User: The target is a glyoxalase/bleomycin resistance/dioxygenase family protein from Rhodovarius, possibly a single domain of it.

Target sequence: MIGSHITFLYAENPAPCWDFYEGVLGLALARDQGRVRIYAMPGGGYLGVCQARAPRLAPMERQEGSVMLTLVVDDVPAWHARLAAHGPSPVMLSEAFRIEHFFLQDPAGHVVEVQRFLEPLP

Starting antibody Fv: VH: QVQLQQPGAELVKPGASVKLSCKASGYAVNAPAAHWVKQRPGRGLEWIGRIIPVYDLAKYNEKFKSKATLTVDKPSSTAYMQLSSLTSEDSAVYYCARSPPSDGTLMLYWGQGTTLTVSS VL: QAVVTQESALTTSPGETVTLTCRSSTGAVDIYYFVNWVQEKPDHLFTGLIGGTTNRVPGVPARFSGSLIGDKAALTITGAQTEDEAIYFCALASIFTPVFGGGTKLTVL

Predicted structure:
């Protein structure tokens, strides 16, 4: 039985991302391993931010990239206002996809989606 | 109201570099993205890139990635764009534009532009 | 890179409704892409009008509206005025790489 999951993001200089996920987003630090910090997600699972040892792929140029971090929240407009200095996209409502969301980039350039579902996931 | 101050003109020789400035007044230095745009007659507008001051994080149009370098000086509320290895193709009007807090993609407030002339 | 196409010129009269369009070579706007509208008045006076395809910037006159019509974004001026004579650029926008259209010169006679 798969008991949990960890998603890792990589940055050559991870400290700004640690400040972002821990300080700005308020994720609880579960483990600090020097080059890696692992955050507990309130709904379960973990997000890791790791120092990269080599140049990583550039941030994705299109929305259908290989991986996207989506943070599910209750109040999208409130988070949008809270993140205003971080260059977010506008809040958009998609009736076709039944979501309210916006995008931003973290300090290392990773695309982050902040979203709620109009109908909760089962 | 945000005001963006750019020098009116720069005259430079081919092969040189130039650093164009854009000084913002009217909102905090940690506010949203600063964009740079090139305009040549008959060529419309070309987005060069933007910088998010709180991260010092720049993103570039691939066409300009080896030509332009974006920086910001937070104490002076000034964004900069350095253009390197100048040729006559770089002669244009260059605008800075700033986004509102609600939309980092919207080029809402614009400077008057700097006319760059690259000439022997 | 996407190619963004606009009408090169349109002419209208005061009081008329005029619609400017913006089409991307990559197809319809989706959850990752939207269209922004920027106005250029004489002497390089640029300002943003519409963000997020439909969101009018505070202070922009209510006669300006943004919408989607099929695979195009549209800027509609309902009751055009002489001061609306300008060049209107659309941009296919995201946090990735925005692309400008060629601009539409609107003449109001």
């Amino acid at each position: 039985m798969i008991g949990s999951h960890i998603t890792f993001l990589y940055a050559e200089n991870p400290a700004p991302c640690w400040d972002f996920y821990e300080g700005v987003l308020g994720l609880a630090l579960a483990r600090d391993q020097g080059r890696v910090r692992i955050y507990a997600m309130p709904g379960g699972g973990y997000l890791g931010v790791c120092q990269a040892r080599a140049p990583r792929l550039a941030p994705m140029e299109r929305q259908e990239g290989s991986v996207m971090l989506t943070l599910v929240v209750d109040d999208v407009p409130a988070w949008h206002a809270r993140l205003a200095a971080h260059g977010p996209s506008p809040v958009m409502l998609s009736e076709a996809f039944r979501i309210e969301h916006f995008f931003l980039q973290d300090p290392a350039g990773h695309v982050v989606e902040v979203q709620r579902f109009l109908e909760p996931l089962p | 109201q945000v005001q963006l101050q750019q020098p009116g003109a720069e005259l430079v020789k081919p092969g040189a570099s130039v650093k164009l400035s854009c000084k913002a007044s009217g909102y905090a230095v940690n506010a949203p993205a600063a964009h740079w745009v090139k305009q040549r007659p008959g060529r419309g507008l070309e987005w060069i890139g933007r910088i998010i001051p709180v991260y010092d994080l720049a993103k570039y149009n691939e066409k300009f990635k080896s030509k332009a370098t974006l920086t910001v000086d937070k104490p002076s509320s000034t964004a900069y764009m350095q253009l390197s290895s100048l040729t006559s193709e770089d002669s244009a009007v260059y605008y800075c534009a700033r986004s509102p807090p609600s939309d980092g993609t919207l080029m809402l407030y614009w400077g008057q532009g700097t006319t760059l002339t690259v000439s022997s | 890179q996407a190619v963004v196409t606009q009408e090169s010129a349109l002419t209208t009269s005061p009081g008329e409704t005029v619609t400017l369009t913006c089409r991307s070579s990559t197809g319809a706007v989706d959850i990752y892409y939207f269209v922004n509208w920027v106005q250029e008045k004489p002497d390089h006076l640029f300002t943003g009008l519409i963000g997020g395809t439909t969101n009018r910037v505070p202070g922009v006159p209510a006669r300006f509206s943004g919408s989607l019509i099929g695979d195009k974004a549209a800027l509609t001026i309902t009751g055009a005025q002489t001061e609306d004579e300008a060049i209107y650029f659309c941009a296919l926008a995201s946090i990735f790489t925005p692309v400008f259209g060629g601009g539409t010169k609107l003449t109001v006679l």

Where is the site?

Model: It centres on the target's His86–Pro90 loop and the strand bearing Phe103 and Gln105, with Glu61 and Gln63 in another loop. All structures and binding outcomes here come from computation, not experiment. Numbering is sequential along each chain; antibody residues are marked VH or VL, and unmarked residues are the target's.

User: What does VH Pro101Gly/Ser102His do?

Model: The modelled interaction gets weaker. In CDR-H3, VH Pro101 grazes Ala84 and Pro88, while glycine makes no lasting contact. VH His102 lies against His80, Ala81 and Ala84 but lacks the serine's backbone hydrogen bond to His80. Glycine may loosen the loop, though either replacement could be responsible.

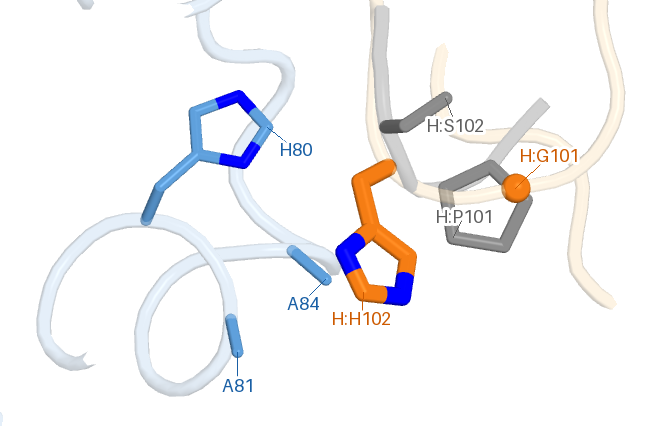
VH Pro101Gly/Ser102His near His80, Ala81 and Ala84, with old side chains gray, new ones orange and target residues blue. Dashes in these pictures mark polar contacts in a single prediction; the description keeps to bonds found in a majority of the models.

User: And VH Tyr55Pro/Leu57Tyr, in CDR-H2?

Model: The score is essentially unchanged, so the parent sequence stays. VH Tyr55 hydrogen-bonds to His86 and rests against it, Asp106 and Pro107; proline keeps only the His86 packing. VH Tyr57 settles on Pro107, which the leucine merely brushes, perhaps compensating for the lost ring.

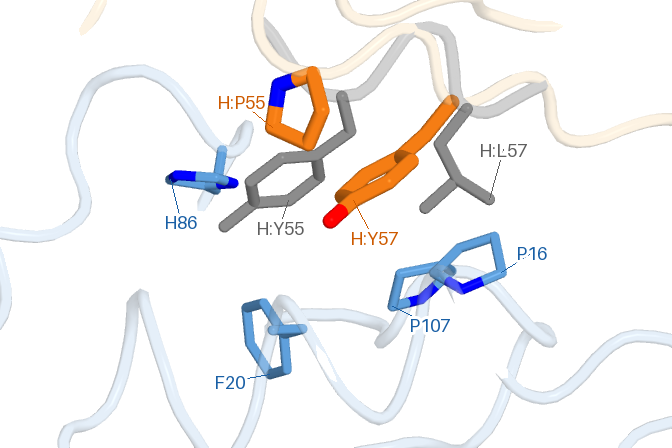
VH Tyr55Pro/Leu57Tyr near Pro16, Phe20, His86 and Pro107, with the old binder laid onto the new pose.

User: What about VH Ile52Glu/Asp103Ser?

Model: This design is far inferior by the score. VH Ile52 sits against His86, whereas glutamate only skims Gly87. VH Ser103 keeps the Pro90 contact and adds a hydrogen bond to the Pro88 backbone. Trading nonpolar packing for a charge is the likelier cost.

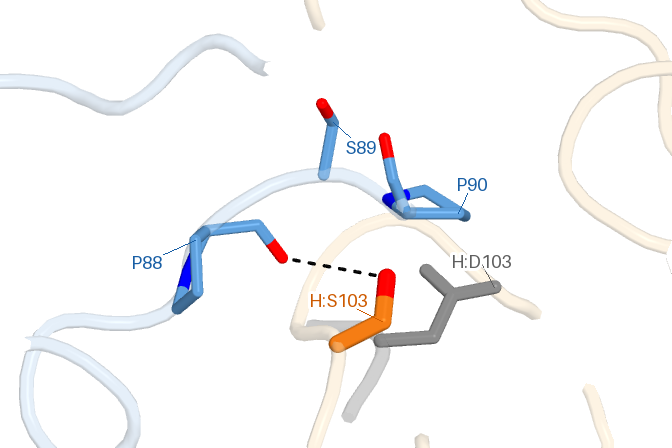
VH Asp103Ser beside Pro88, Ser89 and Pro90.

User: How does VH Ala31Gln/Asp56Gly fare?

Model: The modelled interaction gets stronger, and this becomes the parent sequence. Neither position, in CDR-H1 and CDR-H2 respectively, holds a steady target contact before or after, so contacts do not explain the gain.

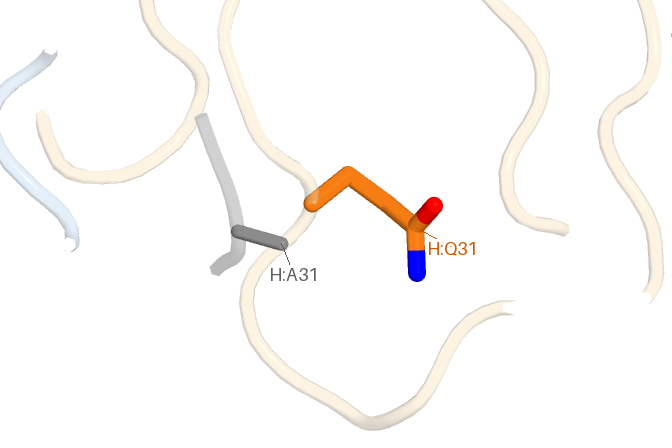
VH Ala31Gln, with no target residue close enough to draw.

User: What happens with VH Tyr55Leu/Pro101Asp?

Model: It is far inferior by the score, and no reliable pose emerges. The parent sequence has VH Tyr55 against His86 and Pro107, and VH Pro101 at the edge of Ala84 and Pro88. Losing aromatic coverage or putting a charge in place of a rigid proline could each hurt.

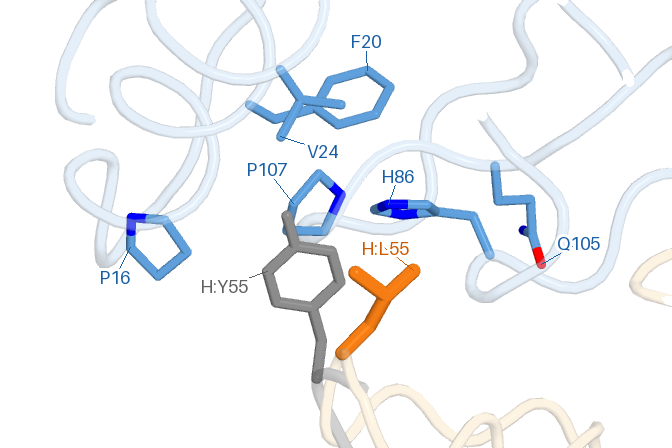
VH Tyr55Leu laid onto the earlier design's pose, near Pro16, Phe20, His86 and Pro107.

User: And VH Leu57Glu/Ser102Met?

Model: The modelled interaction gets much weaker. VH Leu57 now packs against Gln105 and Gly109, but glutamate hardly reaches Pro107. VH Met102 retains the backbone bond to His80 and adds packing on His80, Ala81 and Ala84, which casts suspicion on the glutamate.

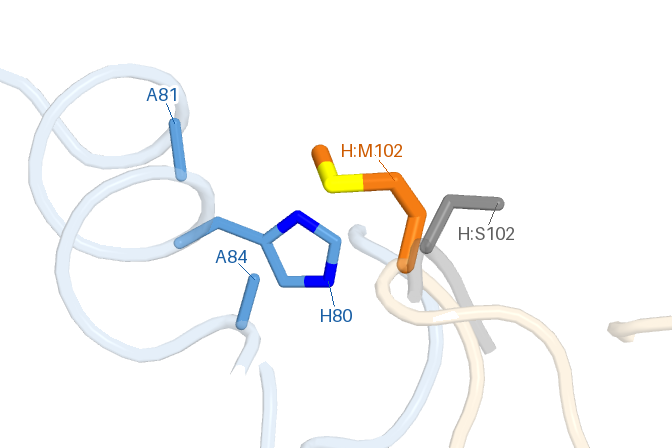
VH Ser102Met beside His80, Ala81 and Ala84.

User: What does VH Asp103Asn/Thr105Val give?

Model: An inferior design by the score. VH Asn103 meets Pro90 as the aspartate does, but VH Val105 loses the threonine's contact with Ser89, and VL Ile31 leaves His101. Threonine's hydroxyl may suit this polar neighbourhood better than a methyl group.

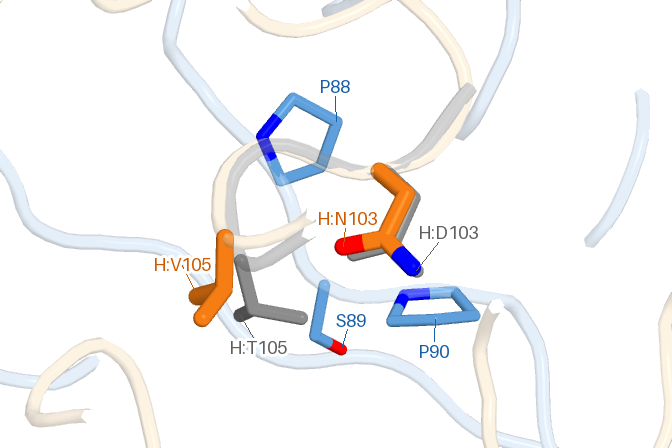
VH Asp103Asn/Thr105Val alongside Pro88, Ser89 and Pro90.

User: How about VH Pro101Gly/VL Asn55His?

Model: Here the modelled interaction is much weaker. Faint contacts disappear: VH Pro101 with Ala84 and Pro88, and VL Asn55, in CDR-L2, with Pro90. These seem too small to explain the drop. The proline may help shape CDR-H3, though no design replaces it alone.

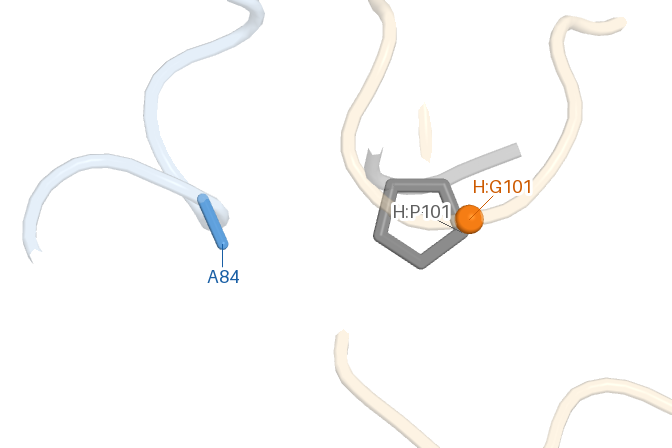
VH Pro101Gly near Ala84.

User: What comes of VH Tyr55Lys/Ser102Asp?

Model: By the score, it is far inferior. VH Lys55 keeps His86 but gives up Pro107, while VH Asp102 preserves the backbone bond to His80. Neither new charge finds a salt bridge, so shedding water around them may go unrewarded.

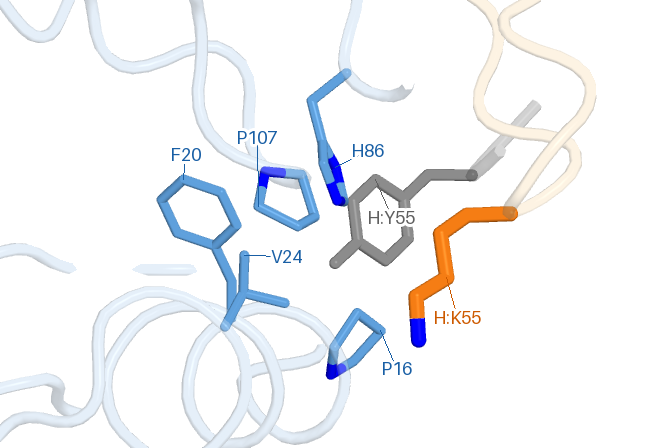
VH Tyr55Lys near Pro16, Phe20, His86 and Pro107.

User: And VH Ile52Asn/VL Ile95Leu?

Model: The modelled interaction weakens. VH Asn52 swaps packing on His86 for a hydrogen bond to its backbone. In CDR-L3, VL Ile95 touches Phe103 and Val111, whereas leucine keeps only Phe103. New CDR-L1 contacts with Met92, Ile99 and His101 apparently cannot offset the lost packing.

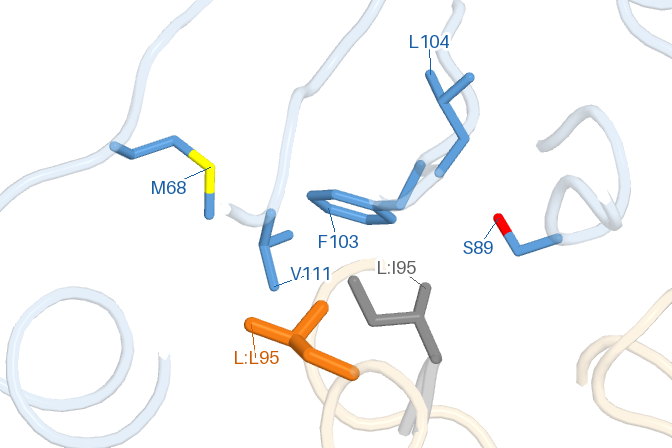
VL Ile95Leu near Phe103, Leu104 and Val111.

User: What about VH Gly104Pro/VL Ile95Glu?

Model: The design is far inferior by the score, with no dependable pose. VH Gly104 makes a backbone-to-backbone hydrogen bond with Pro88, and proline has no amide hydrogen to donate. Glutamate brings charge to where VL Ile95 meets nonpolar Phe103 and Val111. Either could be disruptive.

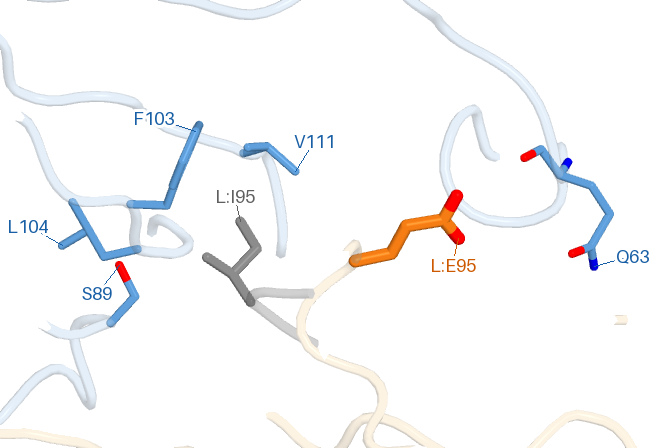
VL Ile95Glu laid onto the earlier design's pose, near Phe103, Leu104 and Val111.

User: How does VH Thr105Val/VL Ile31Glu fare?

Model: The modelled interaction gets much weaker, and the pose moves. Valine keeps the threonine's Ser89 contact this time. In CDR-L1, VL Ile31 lies against Phe97 and His101, but glutamate instead hydrogen-bonds to Ser94. That bond is probably a poor exchange for nonpolar contact with those rings.

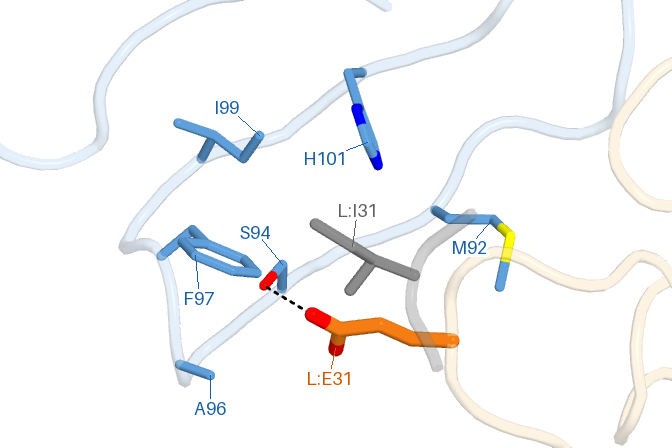
VL Ile31Glu near Ser94, Phe97 and His101.

User: What does VL Tyr32Phe/Phe96Leu do?

Model: It is superior by the score and becomes the parent sequence. VL Phe32 meets Phe103 just as tyrosine does, suggesting the hydroxyl is dispensable. VL Leu96 keeps the old Val111 contact and adds Arg62 and Gln63, perhaps fitting that loop better than a flat ring. VH Tyr55 also reaches Pro16, although VH Glu62 approaches the like-charged Glu61. Neither replacement can take sole credit.

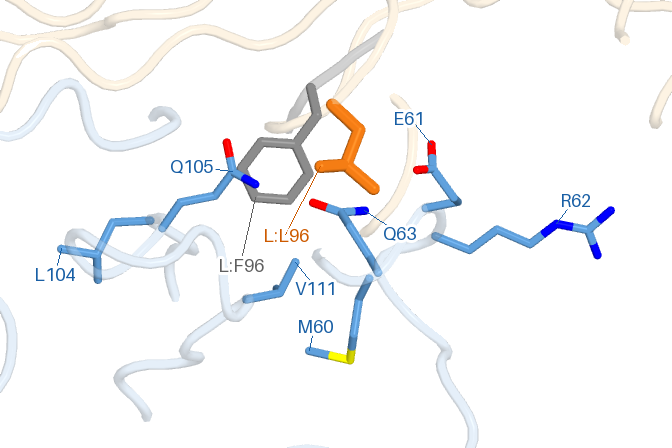
VL Phe96Leu near Arg62, Gln63 and Val111.

User: And VH Thr105Ile/VL Leu96Phe?

Model: The modelled interaction becomes much weaker. VH Ile105 adds Gly87 and Pro88 to the Ser89 contact, but VL Phe96 retains only Val111, dropping Arg62 and Gln63. VH Pro32 also leaves Ala85 and Gly87, and VH Tyr55 leaves Pro16. Crowding by isoleucine and the restored ring may both contribute.

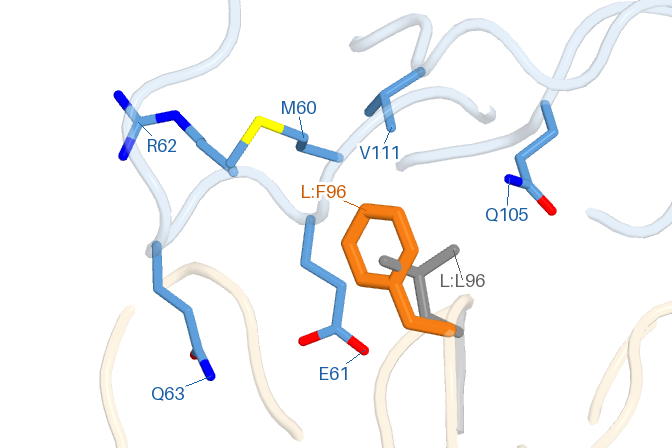
VL Leu96Phe near Arg62, Gln63 and Val111.

User: Which design is best overall?

Model: The one combining VH Ala31Gln/Asp56Gly with VL Tyr32Phe/Phe96Leu. It is far superior to the start by the score, and its predicted interface is confident.

Its sequence: VH: QVQLQQPGAELVKPGASVKLSCKASGYAVNQPAAHWVKQRPGRGLEWIGRIIPVYGLAKYNEKFKSKATLTVDKPSSTAYMQLSSLTSEDSAVYYCARSPPSDGTLMLYWGQGTTLTVSS VL: QAVVTQESALTTSPGETVTLTCRSSTGAVDIFYFVNWVQEKPDHLFTGLIGGTTNRVPGVPARFSGSLIGDKAALTITGAQTEDEAIYFCALASILTPVFGGGTKLTVL

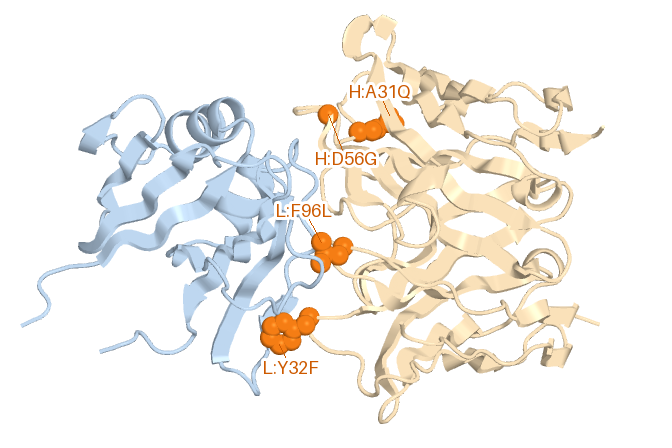
The final complex, with the target pale blue, the binder pale orange and side chains differing from the start as orange spheres.

User: What does this target want from a binder?

Model: The predictions favor nonpolar packing on its exposed rings and hydrophobic strand residues. VH Ile52 and Tyr55 cover His86, with the tyrosine extending to Pro107 and VH Leu57 resting on Gly109. VL Ile31 meets Phe97 and His101, VL Phe32 and Ile95 meet Phe103, and VL Leu96 spans Val111, Arg62 and Gln63.

They also favor keeping CDR-H3 as it is, with VH Pro101, backbone bonds from VH Ser102 to His80 and VH Gly104 to Pro88, and small, polar VH Thr105 against Ser89. VH Arg50 supplies a hydrogen bond to Gln105, and VH Lys59 and Lys65 form salt bridges with Glu61, though none of these is tested by replacement.

The predictions disfavor charges at VH 52, 55 and 57 or VL 31 and 95, proline at VH 104, and hydrophobic replacements at VH 105. Since every design makes paired replacements, these preferences for individual positions remain inferences.